Researcher: The surface in question lies on a tetratricopeptide repeat protein from Megasphaera stantonii, possibly just one domain of it. The binder covers a mostly helical patch rich in alanine and aromatic side chains, edged by loops that carry charge. The binder is a nanobody of 122 residues. Every verdict here, like every contact, is a structure prediction model's reading of the interface, not a laboratory measurement.
Target sequence: MRPQNNLGYLYEMGKGVEKDEARAAALYEQAAFAGDGPAQNNLGQLYRDGRGVAQDLQQAAYWFALSAASGYTEGIKNYIHALEHGEGVRQDTQQAAYWHNMLHELEKP
Starting nanobody: QVQLQESGGGLVQAGGSLRLSCAASGNIRGIYITGWYRQAPGKEREFVAGIGTERRISYADSVKGRFTISRDNAKNTVYLQMNSLKPEDTAVYYCAVFILFPRRPGEEPDYWGQGTQVTVSS

The two are predicted to dock like this:
Amino acid sequence: MRPQNNLGYLYEMGKGVEKDEARAAALYEQAAFAGDGPAQNNLGQLYRDGRGVAQDLQQAAYWFALSAASGYTEGIKNYIHALEHGEGVRQDTQQAAYWHNMLHELEKP
Amino acid sequence: QVQLQESGGGLVQAGGSLRLSCAASGNIRGIYITGWYRQAPGKEREFVAGIGTERRISYADSVKGRFTISRDNAKNTVYLQMNSLKPEDTAVYYCAVFILFPRRPGEEPDYWGQGTQVTVSS
Repeated sequence: MRPQNNLGYLYEMGKGVEKDEARAAALYEQAAFAGDGPAQNNLGQLYRDGRGVAQDLQQAAYWFALSAASGYTEGIKNYIHALEHGEGVRQDTQQAAYWHNMLHELEKP
Repeated sequence: QVQLQESGGGLVQAGGSLRLSCAASGNIRGIYITGWYRQAPGKEREFVAGIGTERRISYADSVKGRFTISRDNAKNTVYLQMNSLKPEDTAVYYCAVFILFPRRPGEEPDYWGQGTQVTVSS
């Protein structure tokens, strides 16, 4: 996990600093472009909810898809939701089946 | 424009093996998934196996340990090695490509082959 993701979380939650969701988004973006799966998921959530950035479901789905491709399980869950409901991406239950099976494999004991 | 061509289907006795190939024409760039799906008569199409751009692989529970998916990037081809075949594996097998971010004019988010028949006799 990149240091920028950790600092982004502190600003998102206001831990030890004044809460600043726009700064959180900028920090997550730095880590997300570097391929950090958790940061990609966190950035996707900010776009989905319109926190720190204007709401943009297509951007949210984009970052969730990258997080899923990195193997981050929360990103896979969020991308499955987007695919099943057509949120920011064309609804695609056949692709979602691939991710469901991937998640099942990754969550084995 | 991407076109998918399945090959390798046929008739085999239970316990036998087949190798399916899915050859893609055209250039697929970016992040995508190649998957195998199957449809038996009177049943819905179901997921069999898939492989993503970073070679993350997923299998349906019914085929784990018997089927292996692999990719040869130089040939733009994905393979499904099917071992220990059972009569319940009888189906038309389809390959599909799901492009996560279609960015070129005319690029579709998904492509499907026409299918190849696999028949497993008792």
How does the starting design sit on that patch?

Modeller: Three regions of the nanobody share the work. In CDR1, Ile33 lies against the target's Gln95, Tyr98 and Trp99, and Ile31 touches Leu66. In CDR2, Arg56 and Ser58 reach the target's Tyr98 and Met102. In CDR3, Phe98, Leu100 and Phe101 cover a stretch from Asp92 to Tyr62, while Asp110 pairs with the target's Arg90. The framework helps too: Lys64 forms a salt bridge with the target's Glu105. This design is the first baseline.

Researcher: Start with CDR2. R56L trades a long, charged side chain for a shorter, greasy one. What happens?

Modeller: The variant scores above the baseline and replaces it, so Leu56 is carried forward. Arg56 hydrogen-bonds through its side chain to the backbone of the target's Ala69 and Ser70, and it also touches Ser70, Gly71 and Met102. Leu56 gives up those side-chain bonds and rests on Ala69 and Met102 instead. The nanobody's own backbone at position 56 keeps its hydrogen bond to Tyr98. A likely reason is that a nonpolar side chain suits the nonpolar Ala69 and Met102 better than a charged one does.

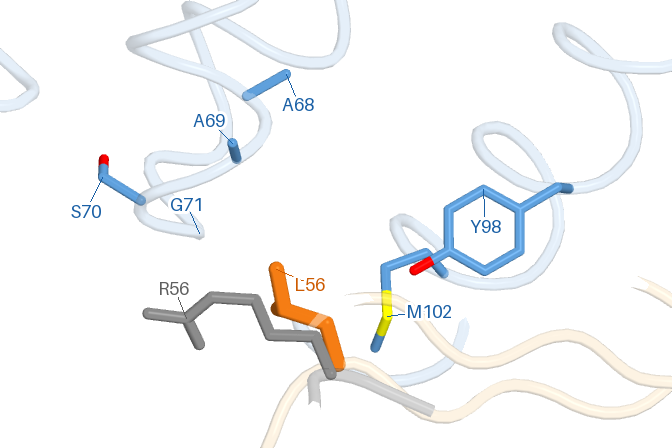
R56L, with the old side chain in gray, the new one in orange, and the target's Ala68, Ala69, Ser70, Gly71, Tyr98 and Met102 in blue. Each close-up shows one of several predicted models, with close polar atoms joined by dashes; some don't hold up in repeat predictions, and the text doesn't count them.

Researcher: Next, CDR3. P102I swaps a rigid proline for a branched aliphatic residue.

Modeller: Predicted affinity is essentially unchanged, and the baseline stays as it is. Pro102 leans on the target's Tyr62, whereas Ile102 has no lasting contact with the target. Since losing that contact costs almost nothing in the prediction, it probably contributes little.

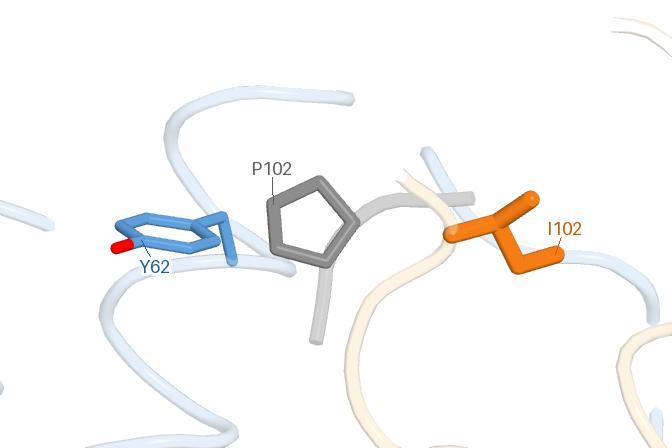
P102I beside the target's Tyr62.

Researcher: Now CDR1. I33M keeps the side chain hydrophobic but makes it longer and more flexible.

Modeller: This edit is predicted to weaken binding severely, so Ile33 stays. In the baseline it sits against the target's Gln95, Tyr98 and Trp99. With Met33, the model cannot settle on a reliable placement, so there are no new contacts to read. The compact shape of isoleucine may matter here as well as its greasiness, but that is an inference.

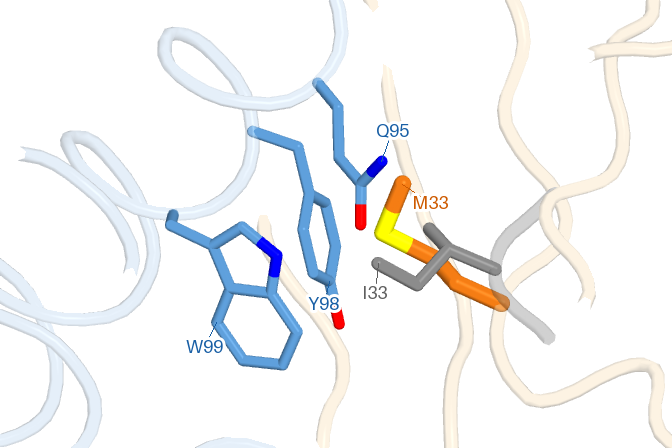
I33M near the target's Gln95, Tyr98 and Trp99.

Researcher: Back in CDR2, I57K puts a positive charge beside the residue that has just changed. The target has acidic residues nearby.

Modeller: It scores far below the baseline and is not kept. Ile57 only grazes the target's Met102; Lys57 grazes Met102 and Glu105, without forming a salt bridge. Meanwhile the neighbors lose ground: the backbone bond from position 56 to Tyr98 goes, as does the bond from Ser58's side chain to the backbone of Tyr98, and Phe98 leaves Asp92. Perhaps the charged side chain disturbs this part of CDR2 more than its weak approach to Glu105 can repay.

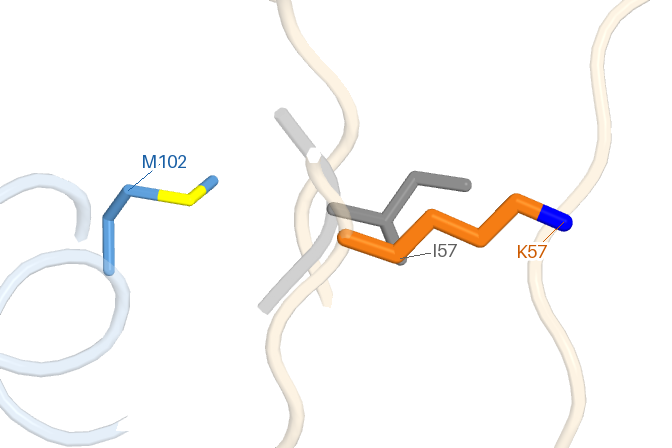
I57K near the target's Met102.

Researcher: Two CDR1 edits come together next: I31Y + I33K. One adds an aromatic ring, the other a charge.

Modeller: The pair is expected to hurt binding badly, and the baseline holds. Before the change, Ile31 rests on the target's Ala69, and Ile33 on Gln95, Tyr98 and Trp99. Afterward neither new side chain has a trustworthy position. A charged lysine is a plausible misfit beside Tyr98 and Trp99, but the two edits arrive together, so the damage can't be divided between them.

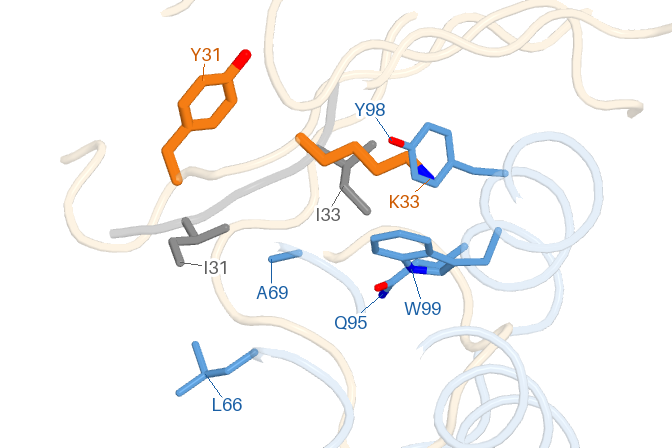
I31Y + I33K, laid onto the earlier design's pose, with the target's Leu66, Ala69, Gln95, Tyr98 and Trp99.

Researcher: Another pair, in CDR2: L56F + I57T. The first enlarges the new leucine into an aromatic; the second makes its neighbor smaller and more polar.

Modeller: Predicted affinity decreases sharply, so Leu56 and Ile57 remain. Leu56 touches the target's Ala69 and Met102, and its backbone bonds to Tyr98. Phe56 shifts to Ser70, Gly71 and Met102, and that backbone bond disappears. Thr57 loses even the faint contact that Ile57 has with Met102. The larger ring may be harder to accommodate, though this variant alone can't separate the two edits.

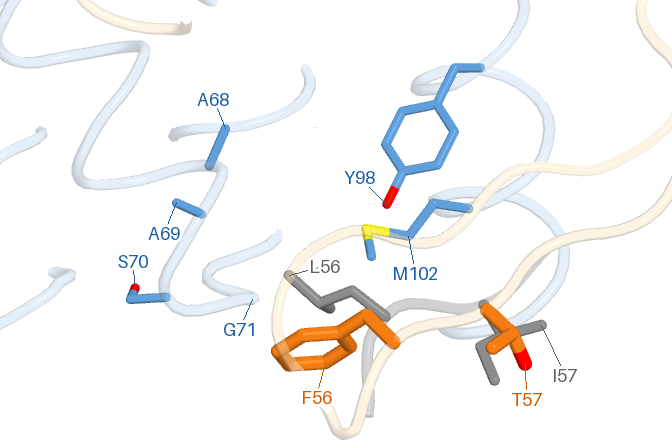
L56F + I57T around the target's Ala68, Ala69, Ser70, Gly71, Tyr98 and Met102.

Researcher: Staying in CDR2, S58N + Y59D. Asparagine is a bulkier polar residue than serine, and aspartate replaces an aromatic with a negative charge.

Modeller: The variant falls far below the baseline and is dropped. Ser58 uses its side chain to hydrogen-bond to the backbone of the target's Tyr98 and also lies against Asn101 and Met102; Tyr59 just brushes Asn101. With both edits, the model gives no dependable position for either residue. Added bulk at 58 or the new charge at 59 could be to blame, and nothing here tells them apart.

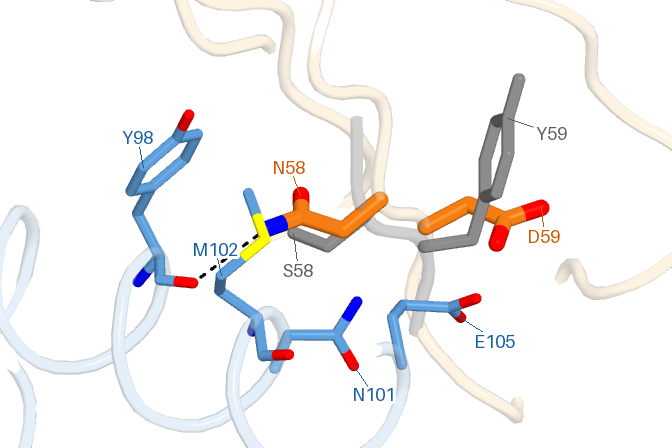
S58N + Y59D near the target's Tyr98, Asn101, Met102 and Glu105.

Researcher: What about G50D, at the start of CDR2? It gives a residue with no side chain a negatively charged one.

Modeller: It is predicted to weaken binding by a wide margin, and Gly50 stays. Gly50 makes only a slight contact with the target's Tyr98, and Asp50 has no reliable pose at all. Glycine is the smallest residue, so a reasonable guess is that the spot has little room for anything larger.

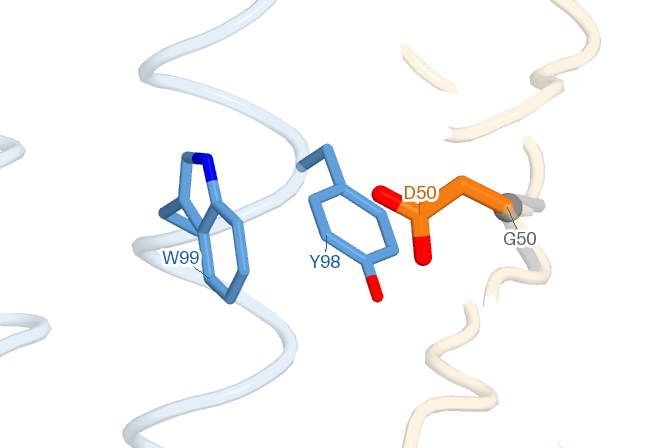
G50D, laid onto the earlier design's pose, near the target's Tyr98 and Trp99.

Researcher: Return to position 58 in CDR2, this time alone: S58A. It removes a hydroxyl and adds no bulk.

Modeller: This one is predicted to strengthen binding, and Ala58 joins Leu56 in a new baseline. Ser58's side-chain bond to the backbone of Tyr98 is lost, but Ala58 nestles against Tyr98, Asn101 and Met102. Elsewhere Leu56 adds Gly71, and Leu100 and Phe101 both reach Ala65, while Leu100 lets go of Trp99. The probable lesson is that a small nonpolar side chain fits here, and that the lost hydrogen bond is worth less than it looks.

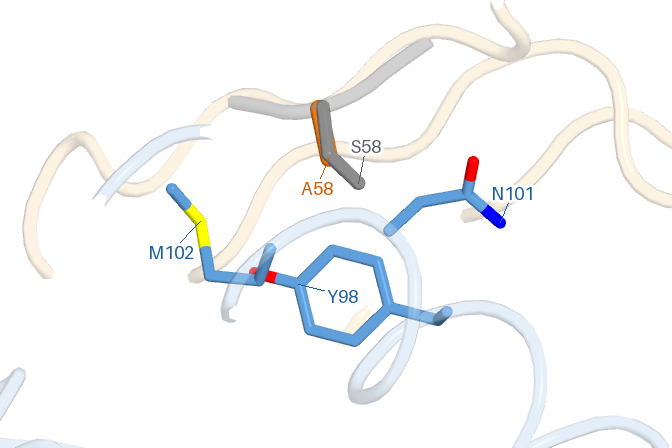
S58A against the target's Tyr98, Asn101 and Met102.

Researcher: In CDR3, F101G + D110N. One edit removes an aromatic side chain, and the other removes a negative charge.

Modeller: The pair scores below the baseline, a clear drop though not among the steepest, and neither edit is kept. Phe101 covers the target's Tyr62, Ala65 and Leu66; Gly101 scarcely reaches Tyr62. Asp110 has a salt bridge with Arg90 but sits close to the like-charged Asp92, and Asn110 exchanges that bridge for a hydrogen bond to Asp92. Leu100 gains Tyr79 and Pro102 gains Tyr62, evidently without making up the difference. Lost hydrophobic cover and a lost salt bridge are both plausible causes, and they can't be separated.

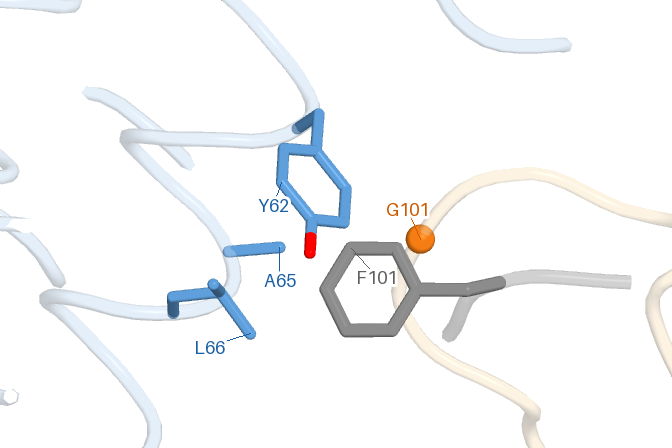
F101G from this pair, near the target's Tyr62, Ala65 and Leu66.

Researcher: Position 33 in CDR1 again, now with an aromatic: I33Y.

Modeller: Predicted affinity decreases greatly, so isoleucine remains. The direct contacts don't explain it: Tyr33 meets the same Gln95, Tyr98 and Trp99 on the target as Ile33 does. The visible losses are in CDR3, where Phe98 gives up Asp92 and Gln94, and Leu100 gives up Ala65. The larger tyrosine may push those neighbors out of place.

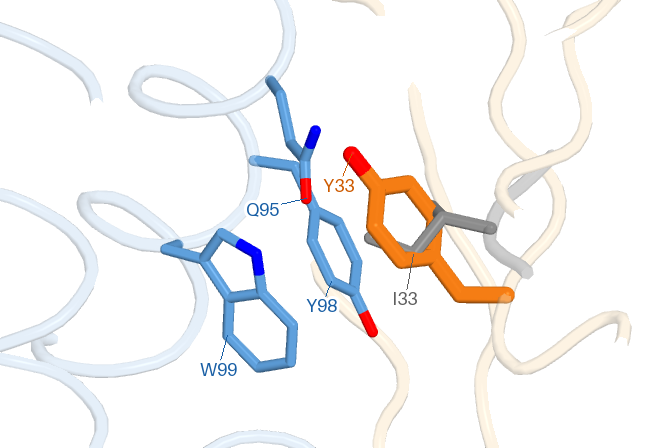
I33Y beside the target's Gln95, Tyr98 and Trp99.

Researcher: And G50A in CDR2? It is about the gentlest way to add a side chain there.

Modeller: It is expected to hurt binding heavily, so the glycine stays. On paper there are gains: Ala50 makes fuller contact with Tyr98, and the nanobody's Glu108 forms a salt bridge with the target's Arg90. Against that, Leu56 loses Ala69, Phe98 loses Asp92, and Leu100 loses Ala65. Even one extra methyl group seems to be too much at this position.

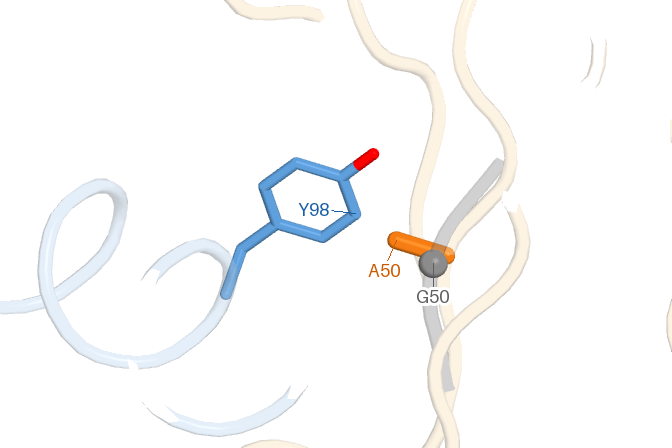
G50A beside the target's Tyr98.

Researcher: Position 56 in CDR2 once more, with L56Y: a ring plus a hydroxyl.

Modeller: The variant scores far below the baseline, and Leu56 is retained. Leu56 lies on the target's Ala69, Gly71 and Met102. Tyr56 contacts Ser70, Gly71 and Met102, its side chain bonds to the backbone of Ser70, and its own backbone keeps the bond to Tyr98. CDR3 even gains contacts, with Leu100 reaching Tyr79 and Trp99 and Arg103 bonding to Tyr79, though Phe101 loses Ala65. The contact list doesn't account for so large a drop; the bulk of the ring is one possible cause.

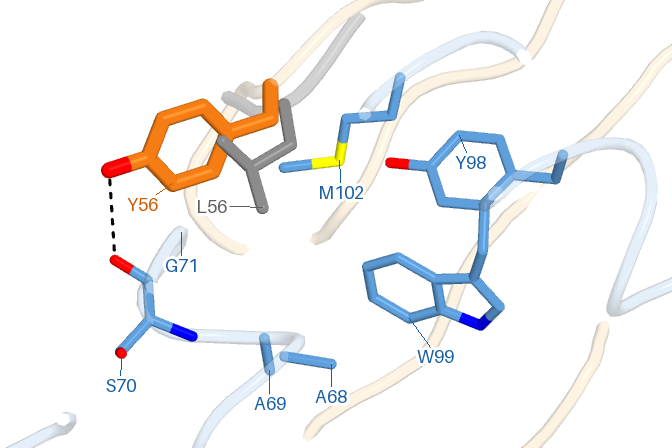
L56Y around the target's Ala68, Ala69, Ser70, Gly71, Tyr98, Trp99 and Met102.

Researcher: A pair spanning two loops: R29Y in CDR1 + G52L in CDR2. An arginine becomes aromatic, and a glycine gains a sizeable hydrophobic side chain.

Modeller: Together they are predicted to strengthen binding, and both enter the baseline alongside Leu56 and Ala58. Neither Arg29 nor Tyr29 has a stable contact with the target. Gly52 only skims Tyr98, whereas Leu52 settles on Ala69 and Trp99. That new hydrophobic contact is the likelier source of the gain, but the edits are never tried apart, so a part for Tyr29 can't be excluded.

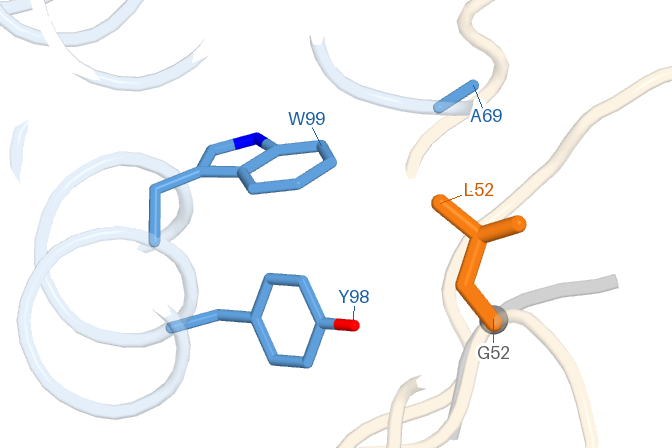
G52L from this pair, against the target's Ala69, Tyr98 and Trp99.

Researcher: F101L in CDR3: still hydrophobic, but without the ring.

Modeller: It scores about level with the baseline, so Phe101 stays by default. Both Phe101 and Leu101 touch the target's Tyr62 and Leu66. That suggests the position needs greasy cover more than it needs an aromatic ring.

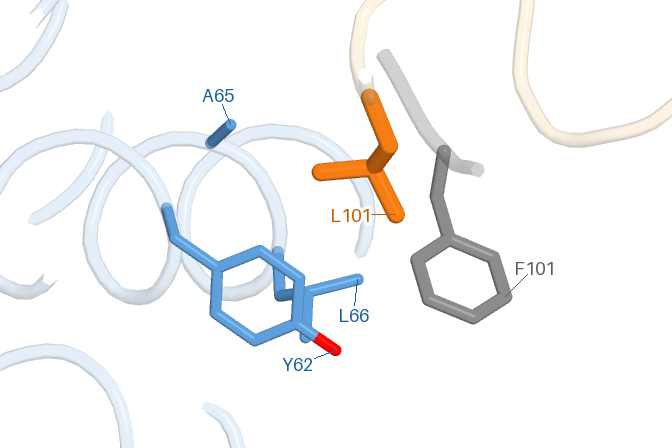
F101L near the target's Tyr62, Ala65 and Leu66.

Researcher: Then I31T in CDR1 + G50A in CDR2, a smaller, more polar residue combined with the methyl group seen earlier.

Modeller: The combination is predicted to weaken binding drastically, and the baseline is unchanged. Ile31 lightly touches the target's Leu66 and Ala69, while Thr31 keeps only a faint contact with Ala69. Ala50 again presses on Tyr98. G50A alone is already very costly in the earlier baseline, so it could account for much of this; the effect of I31T stays unknown.

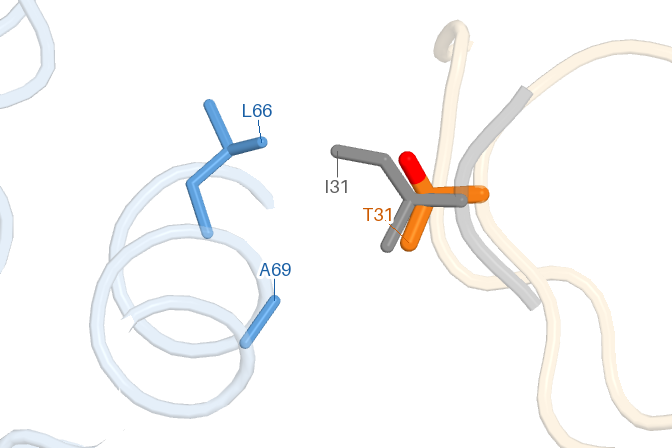
I31T from this pair, near the target's Leu66 and Ala69.

Researcher: So which design stands at the end?

Modeller: The one carrying R29Y + G52L + R56L + S58A, which scores far above the starting design, with a confidently predicted interface.
Final nanobody: QVQLQESGGGLVQAGGSLRLSCAASGNIYGIYITGWYRQAPGKEREFVAGILTERLIAYADSVKGRFTISRDNAKNTVYLQMNSLKPEDTAVYYCAVFILFPRRPGEEPDYWGQGTQVTVSS

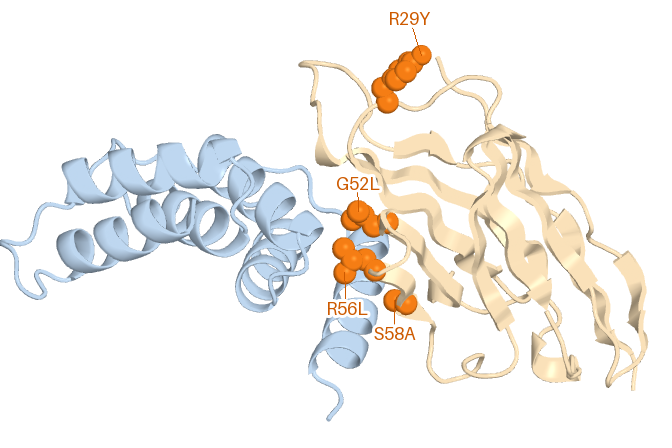
The whole final complex, target in pale blue and nanobody in pale orange, with the side chains that differ from the start as orange spheres.

Researcher: What does this target want from a binder?

Modeller: The predictions favor a close-fitting hydrophobic center with charged pairs at its edge. At 33, keep isoleucine against Gln95, Tyr98 and Trp99: methionine and tyrosine each fail alone, and lysine fails in a pair. At 56, leucine does better than arginine or tyrosine, and phenylalanine also does badly, though only alongside I57T. At 58, small, nonpolar alanine improves on serine. At 52, leucine over Ala69 and Trp99 looks favorable, with the caveat that R29Y comes with it.

Position 50 should remain glycine, since even alanine is costly. At 57, avoid lysine. At 101, phenylalanine and leucine serve equally well, so a hydrophobic side chain seems to be enough; glycine appears only in a losing pair. Around the edge, Lys64 facing Glu105 and Asp110 facing Arg90 are worth keeping as sensible charge pairs, although no edit tests either one alone. Finally, don't judge a variant by its contacts alone: G50A and L56Y both gain some and are still predicted to bind far less well.